# Reading an antibody interface with a DUF503 domain-containing protein

The surface this antibody Fv covers on its target, a DUF503 domain-containing protein from Thermotogota, spans helices, strands and loops, and mixes hydrophobic side chains with charged ones.

Target sequence: MNIGVVNLRVRLFGVRSLKEKRGILRRLMNDLRKKYNISISEVGAHDSKNFFEIGIAMVNTDKAFIEKVFDAIIDYLELYPGMEVEEAEREVW

Starting design: VH: QVQLVQSGAEVKKPGASVKVSCKASGYTFTDYQIHWVRQAPGQGLEWVGWIKPRSGKPFYAQKFRGRVTMTRDTSISTAYMELSRLRSDDTAVYYCARAVTPRGVGSIILDPWGRGTLVTVSS VL: QAVLTQPPSVSGAPGQRVTISCTGSSSNIDDDDYVHWYQQLPGTAPKLLIYENNKRASGVPDRFSGSKSGTSASLAITGLQAEDEADYYCQSLDTSLHVVVFGGGTQLTVL

This is the structural model for those sequences.
Amino acid sequence: MNIGVVNLRVRLFGVRSLKEKRGILRRLMNDLRKKYNISISEVGAHDSKNFFEIGIAMVNTDKAFIEKVFDAIIDYLELYPGMEVEEAEREVW
Amino acid sequence: QVQLVQSGAEVKKPGASVKVSCKASGYTFTDYQIHWVRQAPGQGLEWVGWIKPRSGKPFYAQKFRGRVTMTRDTSISTAYMELSRLRSDDTAVYYCARAVTPRGVGSIILDPWGRGTLVTVSS
Amino acid sequence: QAVLTQPPSVSGAPGQRVTISCTGSSSNIDDDDYVHWYQQLPGTAPKLLIYENNKRASGVPDRFSGSKSGTSASLAITGLQAEDEADYYCQSLDTSLHVVVFGGGTQLTVL
Repeated sequence: MNIGVVNLRVRLFGVRSLKEKRGILRRLMNDLRKKYNISISEVGAHDSKNFFEIGIAMVNTDKAFIEKVFDAIIDYLELYPGMEVEEAEREVW
Repeated sequence: QVQLVQSGAEVKKPGASVKVSCKASGYTFTDYQIHWVRQAPGQGLEWVGWIKPRSGKPFYAQKFRGRVTMTRDTSISTAYMELSRLRSDDTAVYYCARAVTPRGVGSIILDPWGRGTLVTVSS
Repeated sequence: QAVLTQPPSVSGAPGQRVTISCTGSSSNIDDDDYVHWYQQLPGTAPKLLIYENNKRASGVPDRFSGSKSGTSASLAITGLQAEDEADYYCQSLDTSLHVVVFGGGTQLTVL
């Protein structure tokens, strides 16, 4: 059994209010939960309209698959012009 | 008022490279992605990839990985697409377009488009 | 590389209503996905026409409308006019590949 975790710090551009950020983040996390068998939560920068921080965890028998899922999630975030992933700290055991 | 002005038409031989430019005006260049889309004569639209001007990070459609390089110069609000090892089937009009995401996630809209740059690859 | 299916051509007489379909898969057109439409007049660049399924871009007449149901989207043009003769492309985001996808395009002829 392998356990993967990743912490992502994401910069937001063009967000005008904390309410707008929370709407974006809610839609984002819901979409990722539908697409991937993961646990995901906002873990920092709760009061910033310029950043959000998310933590993601998953288990699998295949470490390479965990890494592929985390890479796909980062690519998903980078797809949108208003987001840039600044920090990605991951561990798989 | 938002405008993308592209470089002029190019004629190239197979095996050469081409670099197309796209100069933005009327908006903050670093706030939006620039996408590149090509259209071969009589054919549909084919997405090539995008660049984020702030970071310079590109993303390429799988078909073009290894042959395309996207760059930008933020001091002159200009994006570039370079395609190498040209083949005759790379003959197309190459468009740049600004990407907009009204909801922050979930969709990408291309508005406006440049007028296109014809690249002709012939021996 | 079109992964959205459009009819190659449609036609109609002035004043008539035409529709253009765009059919995809659950990875690029489902309940949570958005479909956008572009008009390409002869010899010109594409121009945004309809975005997020049913919203008209600035300056687009209300005789253009869009809808989406299941894995299919539709562009409707009522009161067809000669200047509507163009190619029309649908576009979405493929959520499995994280890429922008276009339909193959539909040539509209006004009779």

Numbering is sequential along each chain. Binder residues carry VH or VL, and all others belong to the target. Each round mutates the reference, the best design so far. All structures and binding changes here are computed, not observed.

## Round 1: VH S107I, VL D32T, VL H98Q

Would you expect these mutations to help the binder engage the target?

Prediction: No, they should hinder engagement.

In the starting design, VL D32 forms a salt bridge with K34, while VL H98 hydrogen-bonds to Y36 and rests against Y76. Threonine removes the charge and glutamine the ring, which may explain the loss, but the variant has no reliable pose.

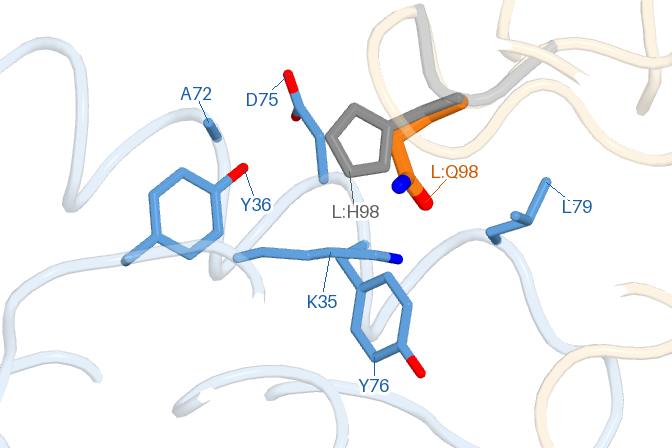
VL H98Q is overlaid on the reference pose near Y36 and Y76, with the old side chain gray, the new orange and target residues blue. Only one of the repeated predictions is pictured each time, with dashes for its possible hydrogen bonds; the text follows the consensus of the predictions, so the two can differ.

## Round 2: VH K52H, VH R54K, VL D32E

Does this variant bind more tightly than the reference?

Prediction: No; modelled binding is weaker.

VH K52 pairs with E78 and hydrogen-bonds to the backbone of E78, Y80 and M83. Histidine, shorter and mostly neutral, probably cannot do the same, though the new contacts are uncertain.

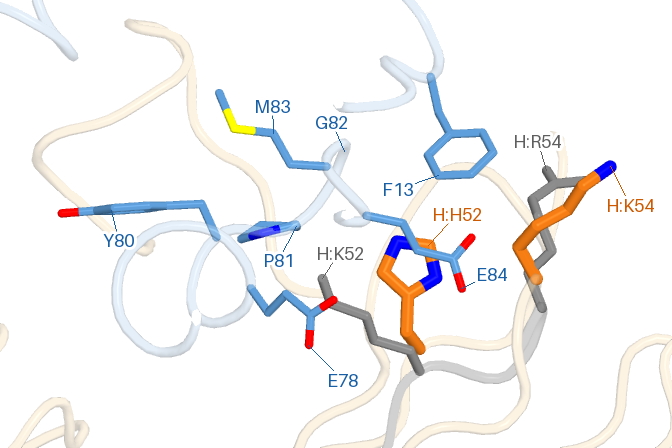
VH K52H and VH R54K appear with F13, E78 and M83.

## Round 3: VH K52G, VL D32G, VL H98D

Could these changes give the binder a tighter hold?

Prediction: No, a looser hold is expected.

The glycines remove the side chains that pair with E78 and K34, and aspartate replaces the ring against Y76. Without a dependable structure, any of these could be responsible.

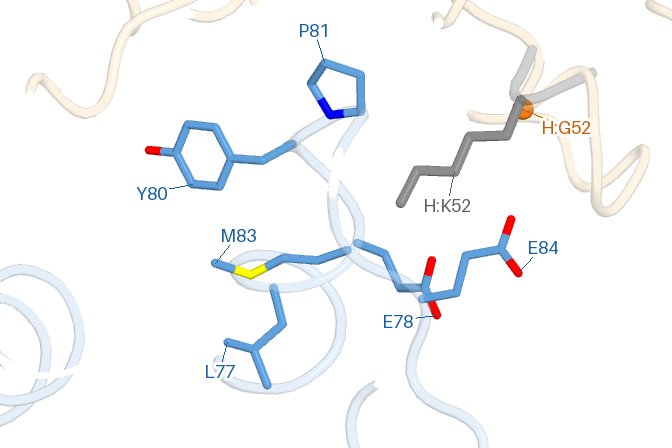
VH K52G is overlaid on the reference pose beside E78, Y80 and M83.

## Round 4: VH R54Y, VH T101P, VH G104H

Should this combination help the binder engage?

Prediction: Yes, it should help.

Where VH R54 lay against F13 alone, tyrosine also reaches R11 and E84. A neutral ring plausibly suits this patch better than a positive charge near R11. VH P101 only grazes P81, which VH P102 now covers, and VH H104 brushes target D31. Hydrogen bonds from VH K52 to Y80 and VH R103 to R27 are lost. No mutation is isolated, and all three carry forward into the new reference.

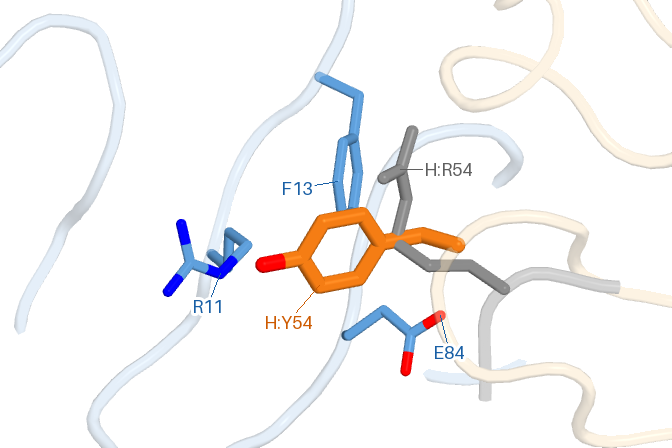
VH R54Y appears with R11, F13 and E84.

## Round 5: VH S55A, VH V105I, VL L93D

Is binding tighter with these mutations?

Prediction: No; computed binding is weaker.

Alanine gives up the hydrogen bonds between VH S55 and E84, and aspartate loses the hydrophobic contact of VL L93 with L79. VH I105 adds L28 to its neighbours Y76 and Y80, apparently without compensating.

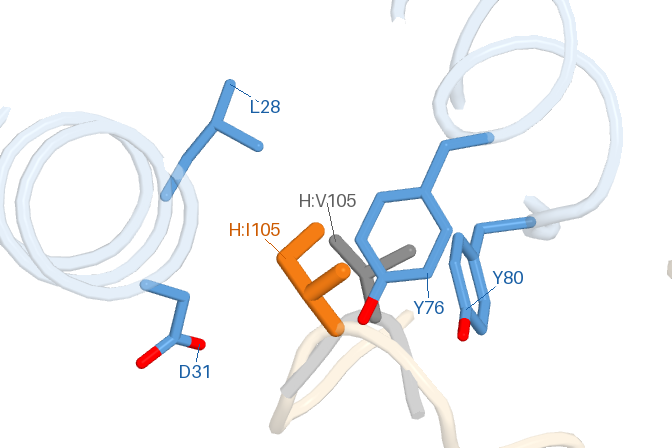
VH V105I appears with L28, Y76 and Y80.

## Round 6: VH K52T, VL D32W, VL T95E

Could this set tighten the binder's grip?

Prediction: No, the modelled grip loosens.

VL W32 settles against K34 and K35, VL E95 pairs with K35, and CDR-H3 gains hydrogen bonds to target D31. However, VH T52 loses lysine's salt bridge to E78 and its bonds to the target backbone, which seem to matter more.

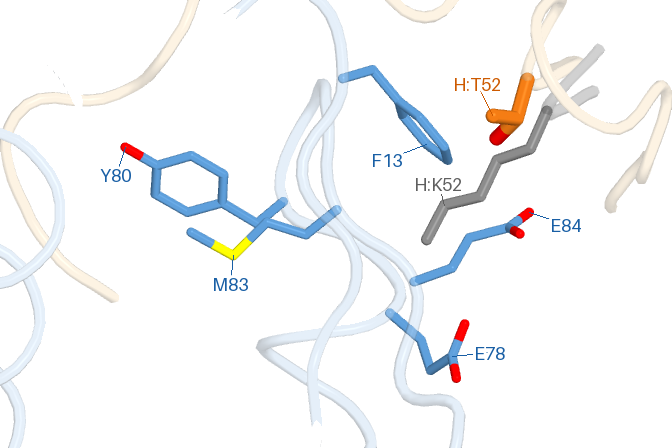
VH K52T appears with E78, M83 and E84.

## Round 7: VH Y32R, VH Y54I, VL L93F

Would you expect these substitutions to improve engagement?

Prediction: No, they should hinder it severely.

Isoleucine removes the VH Y54 ring from R11, F13 and E84, and phenylalanine may crowd L79. VH Y32 had no stable contact to lose. The variant cannot be placed confidently, so the cause stays open.

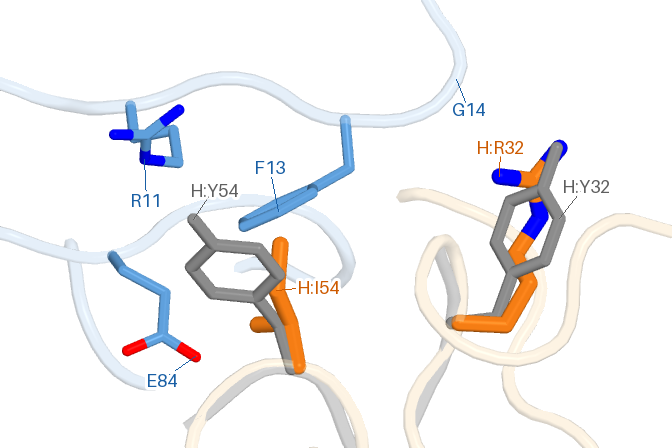
VH Y54I and VH Y32R are overlaid on the reference pose near R11, F13 and E84.

## Round 8: VH D31S, VH Y54R, VH V105P

Does this variant bind more tightly than the reference?

Prediction: No; predicted binding is far weaker.

The mutations disturb VH D31 against F13 and G14, VH Y54 on its patch, and VH V105 against Y76 and Y80. Proline might also reshape CDR-H3, but no trustworthy pose emerges to show it.

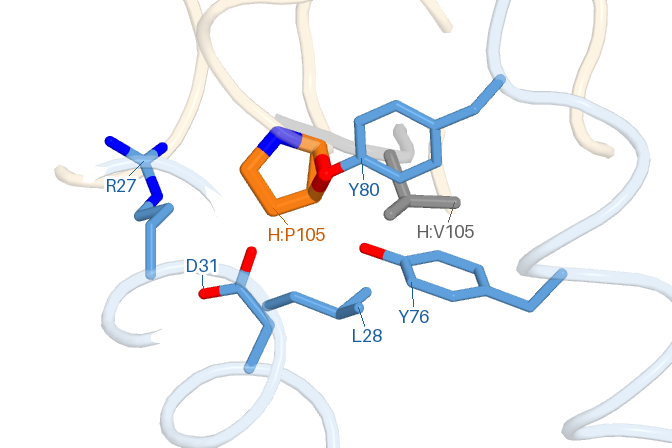
VH V105P appears with L28, Y76 and Y80.

## Round 9: VH Q33W, VH K52D, VH P102I

Might these changes strengthen the hold?

Prediction: No, a much looser hold is expected.

VH K52D puts a negative charge where lysine paired with E78, inviting repulsion. The other mutations enlarge residues that sit against P81. Both explanations are tentative because the new pose is unresolved.

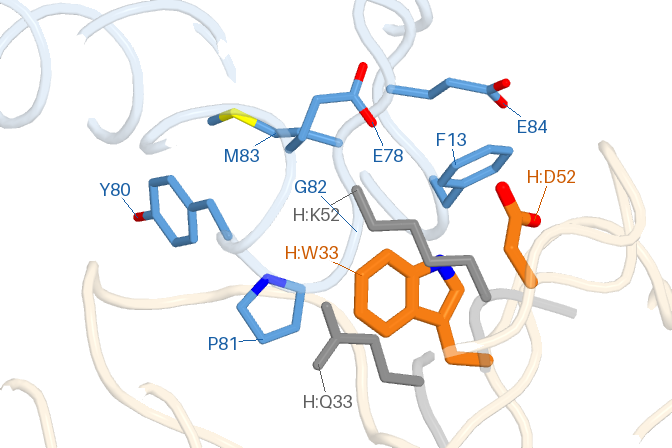
VH Q33W and VH K52D appear with E78, P81 and E84.

## Round 10: VH Y54L, VH P101F, VH V105M

Should these hydrophobic replacements aid engagement?

Prediction: No, they should hinder it.

VH F101 gains contact with G14, P81 and G82. Meanwhile, VH L54 falls short of E84, VH S55 loses its backbone bond to E84, and VH M105 trades Y76 for M83. The losses appear to outweigh the gains.

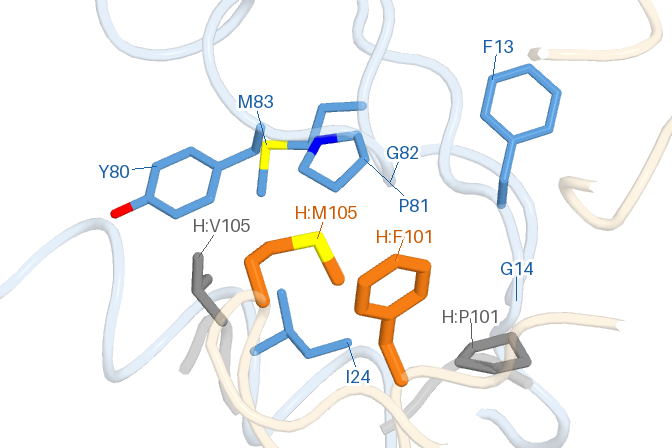
VH V105M and VH P101F appear near G14, Y80, P81 and M83, with the old binder overlaid on the new pose.

## Round 11: VH Y54P, VH G106A, VL D32E

Is this variant a tighter binder than the reference?

Prediction: No; it is modelled as weaker.

VL E32 forms a salt bridge with K34 but sits near the like charge of target D31. VH P54 keeps only F13, again suggesting that tyrosine's reach matters. VH A106 hardly meets the target.

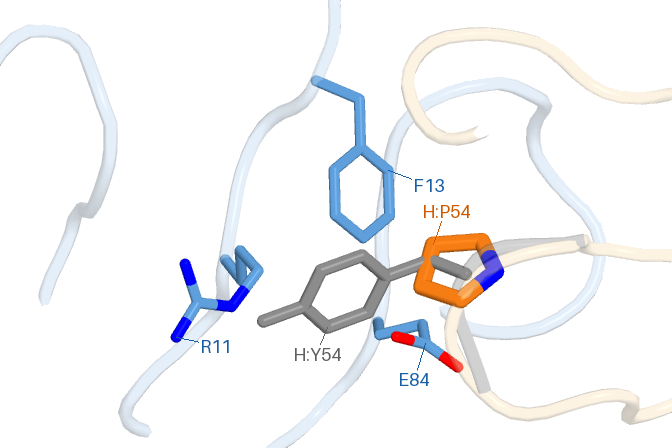
VH Y54P appears with R11, F13 and E84.

## Round 12: VH Q33Y, VH V105P, VH I108V

Could this trio give a firmer hold?

Prediction: No, the computed hold is far looser.

Tyrosine may be too bulky where VH Q33 meets P81, and proline constrains the loop beside Y76 and Y80. VH I108 had only glancing contacts. The variant's placement is too uncertain to say more.

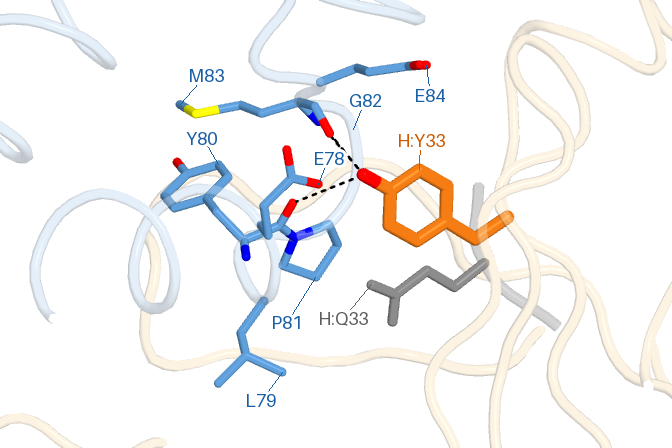
VH Q33Y appears with L79, Y80 and P81.

## Round 13: VH Y54K, VH H104G, VH V105G

Would you expect these mutations to help?

Prediction: No, they should greatly hinder engagement.

Lysine brings positive charge near R11, while the glycines remove the side chain against Y76 and Y80 and probably slacken CDR-H3. No reliable pose confirms this reading.

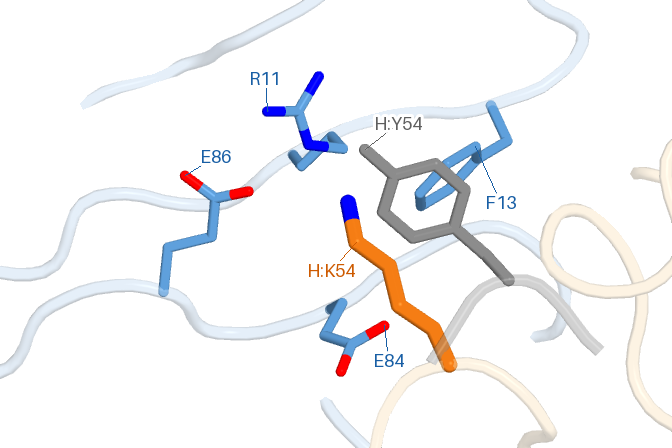
VH Y54K appears with R11, F13 and E84.

## Round 14: VH R103Q, VH V105L, VL K55E

Does this variant bind more tightly than the reference?

Prediction: Yes, it is predicted to bind far more tightly.

Valine at VH 105 touched Y76 and Y80; leucine nestles against target L28, D31, L32 and Y76, and its backbone hydrogen-bonds to target D31. VH H104 bonds to that aspartate too. VH Q103 makes a backbone hydrogen bond to R27, perhaps eased by removing arginine's like charge. VL E55 has no stable contact. Credit cannot be divided, and all three mutations enter the reference.

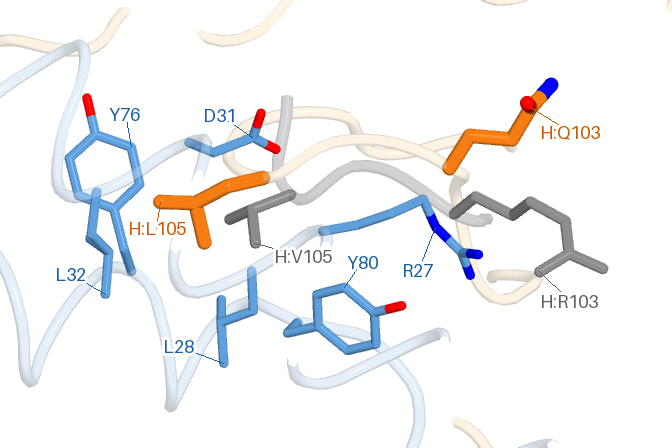
VH V105L and VH R103Q appear with target R27, L28, D31, L32 and Y76.

## Round 15: VH Q33S, VH H104G, VH L105A

Could smaller side chains tighten the hold?

Prediction: No, the hold should loosen.

Serine loses the hydrogen bond to the L79 backbone, glycine loses the one to target D31, and alanine no longer reaches L28, L32 or Y76. VH P102 also loses its contacts with Y80 and P81.

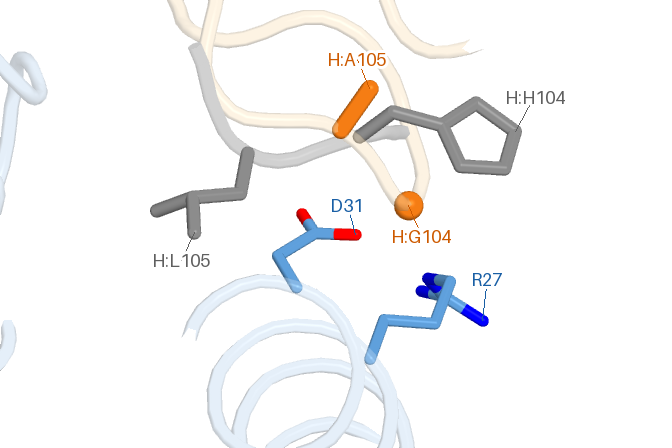
VH L105A and VH H104G appear near target R27 and D31, with the old binder overlaid on the new pose.

## Round 16: VH D31S, VH W50Y, VL L93Y

Would you expect this set to improve engagement?

Prediction: No, it should hinder engagement sharply.

Both tyrosines keep contact with L79, but VH S31 only skims F13. Elsewhere, VH Y54 leaves E84, and VH Q103 and VH H104 lose their hydrogen bonds, suggesting a wider shift of the interface.

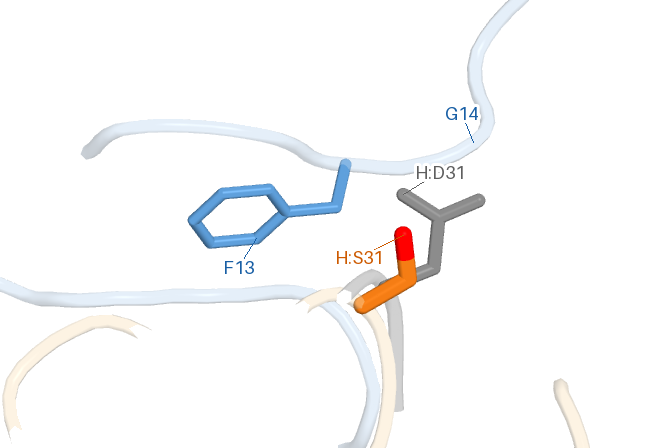
VH D31S appears with F13 and G14.

## What this target wants

The best design comes from round 14 and carries VH R54Y, T101P, R103Q, G104H and V105L, plus VL K55E. It is predicted to bind far better than the start, with moderate confidence in the modelled interface.

Final design: VH: QVQLVQSGAEVKKPGASVKVSCKASGYTFTDYQIHWVRQAPGQGLEWVGWIKPYSGKPFYAQKFRGRVTMTRDTSISTAYMELSRLRSDDTAVYYCARAVPPQHLGSIILDPWGRGTLVTVSS VL: QAVLTQPPSVSGAPGQRVTISCTGSSSNIDDDDYVHWYQQLPGTAPKLLIYENNERASGVPDRFSGSKSGTSASLAITGLQAEDEADYYCQSLDTSLHVVVFGGGTQLTVL

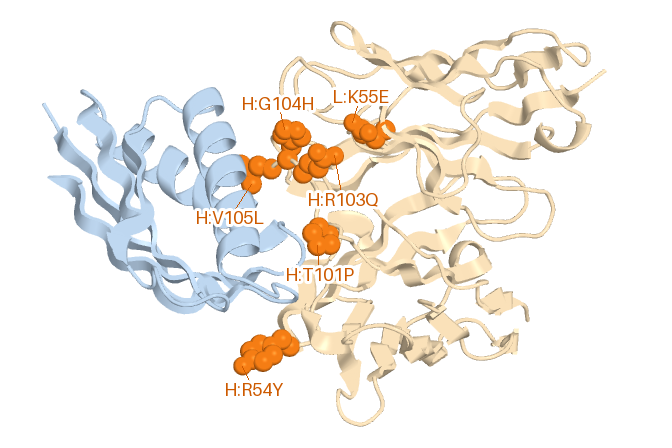
The final complex shows the target in pale blue, the binder in pale orange and the changed side chains as orange spheres.

Because mutations come in groups, each positional preference is an inference. In CDR-H2, the predictions favor lysine at VH 52 for E78 and the nearby backbone, tyrosine at VH 54 across R11, F13 and E84, and a hydrogen-bonding serine at VH 55. In CDR-H3, they favor neutral glutamine at VH 103 beside R27, histidine at VH 104 for target D31, and leucine at VH 105 against L28, L32 and Y76. They also favor keeping VH D31 against F13, VH P102 against Y80 and P81, and VH Q33, VH W50 and VL L93 around L79.

The predictions disfavor replacing VH K52 or VH Y54, placing a bulky ring at VH 33, putting proline or a tiny residue at VH 105, and trading central contacts for new ones at K34 and K35.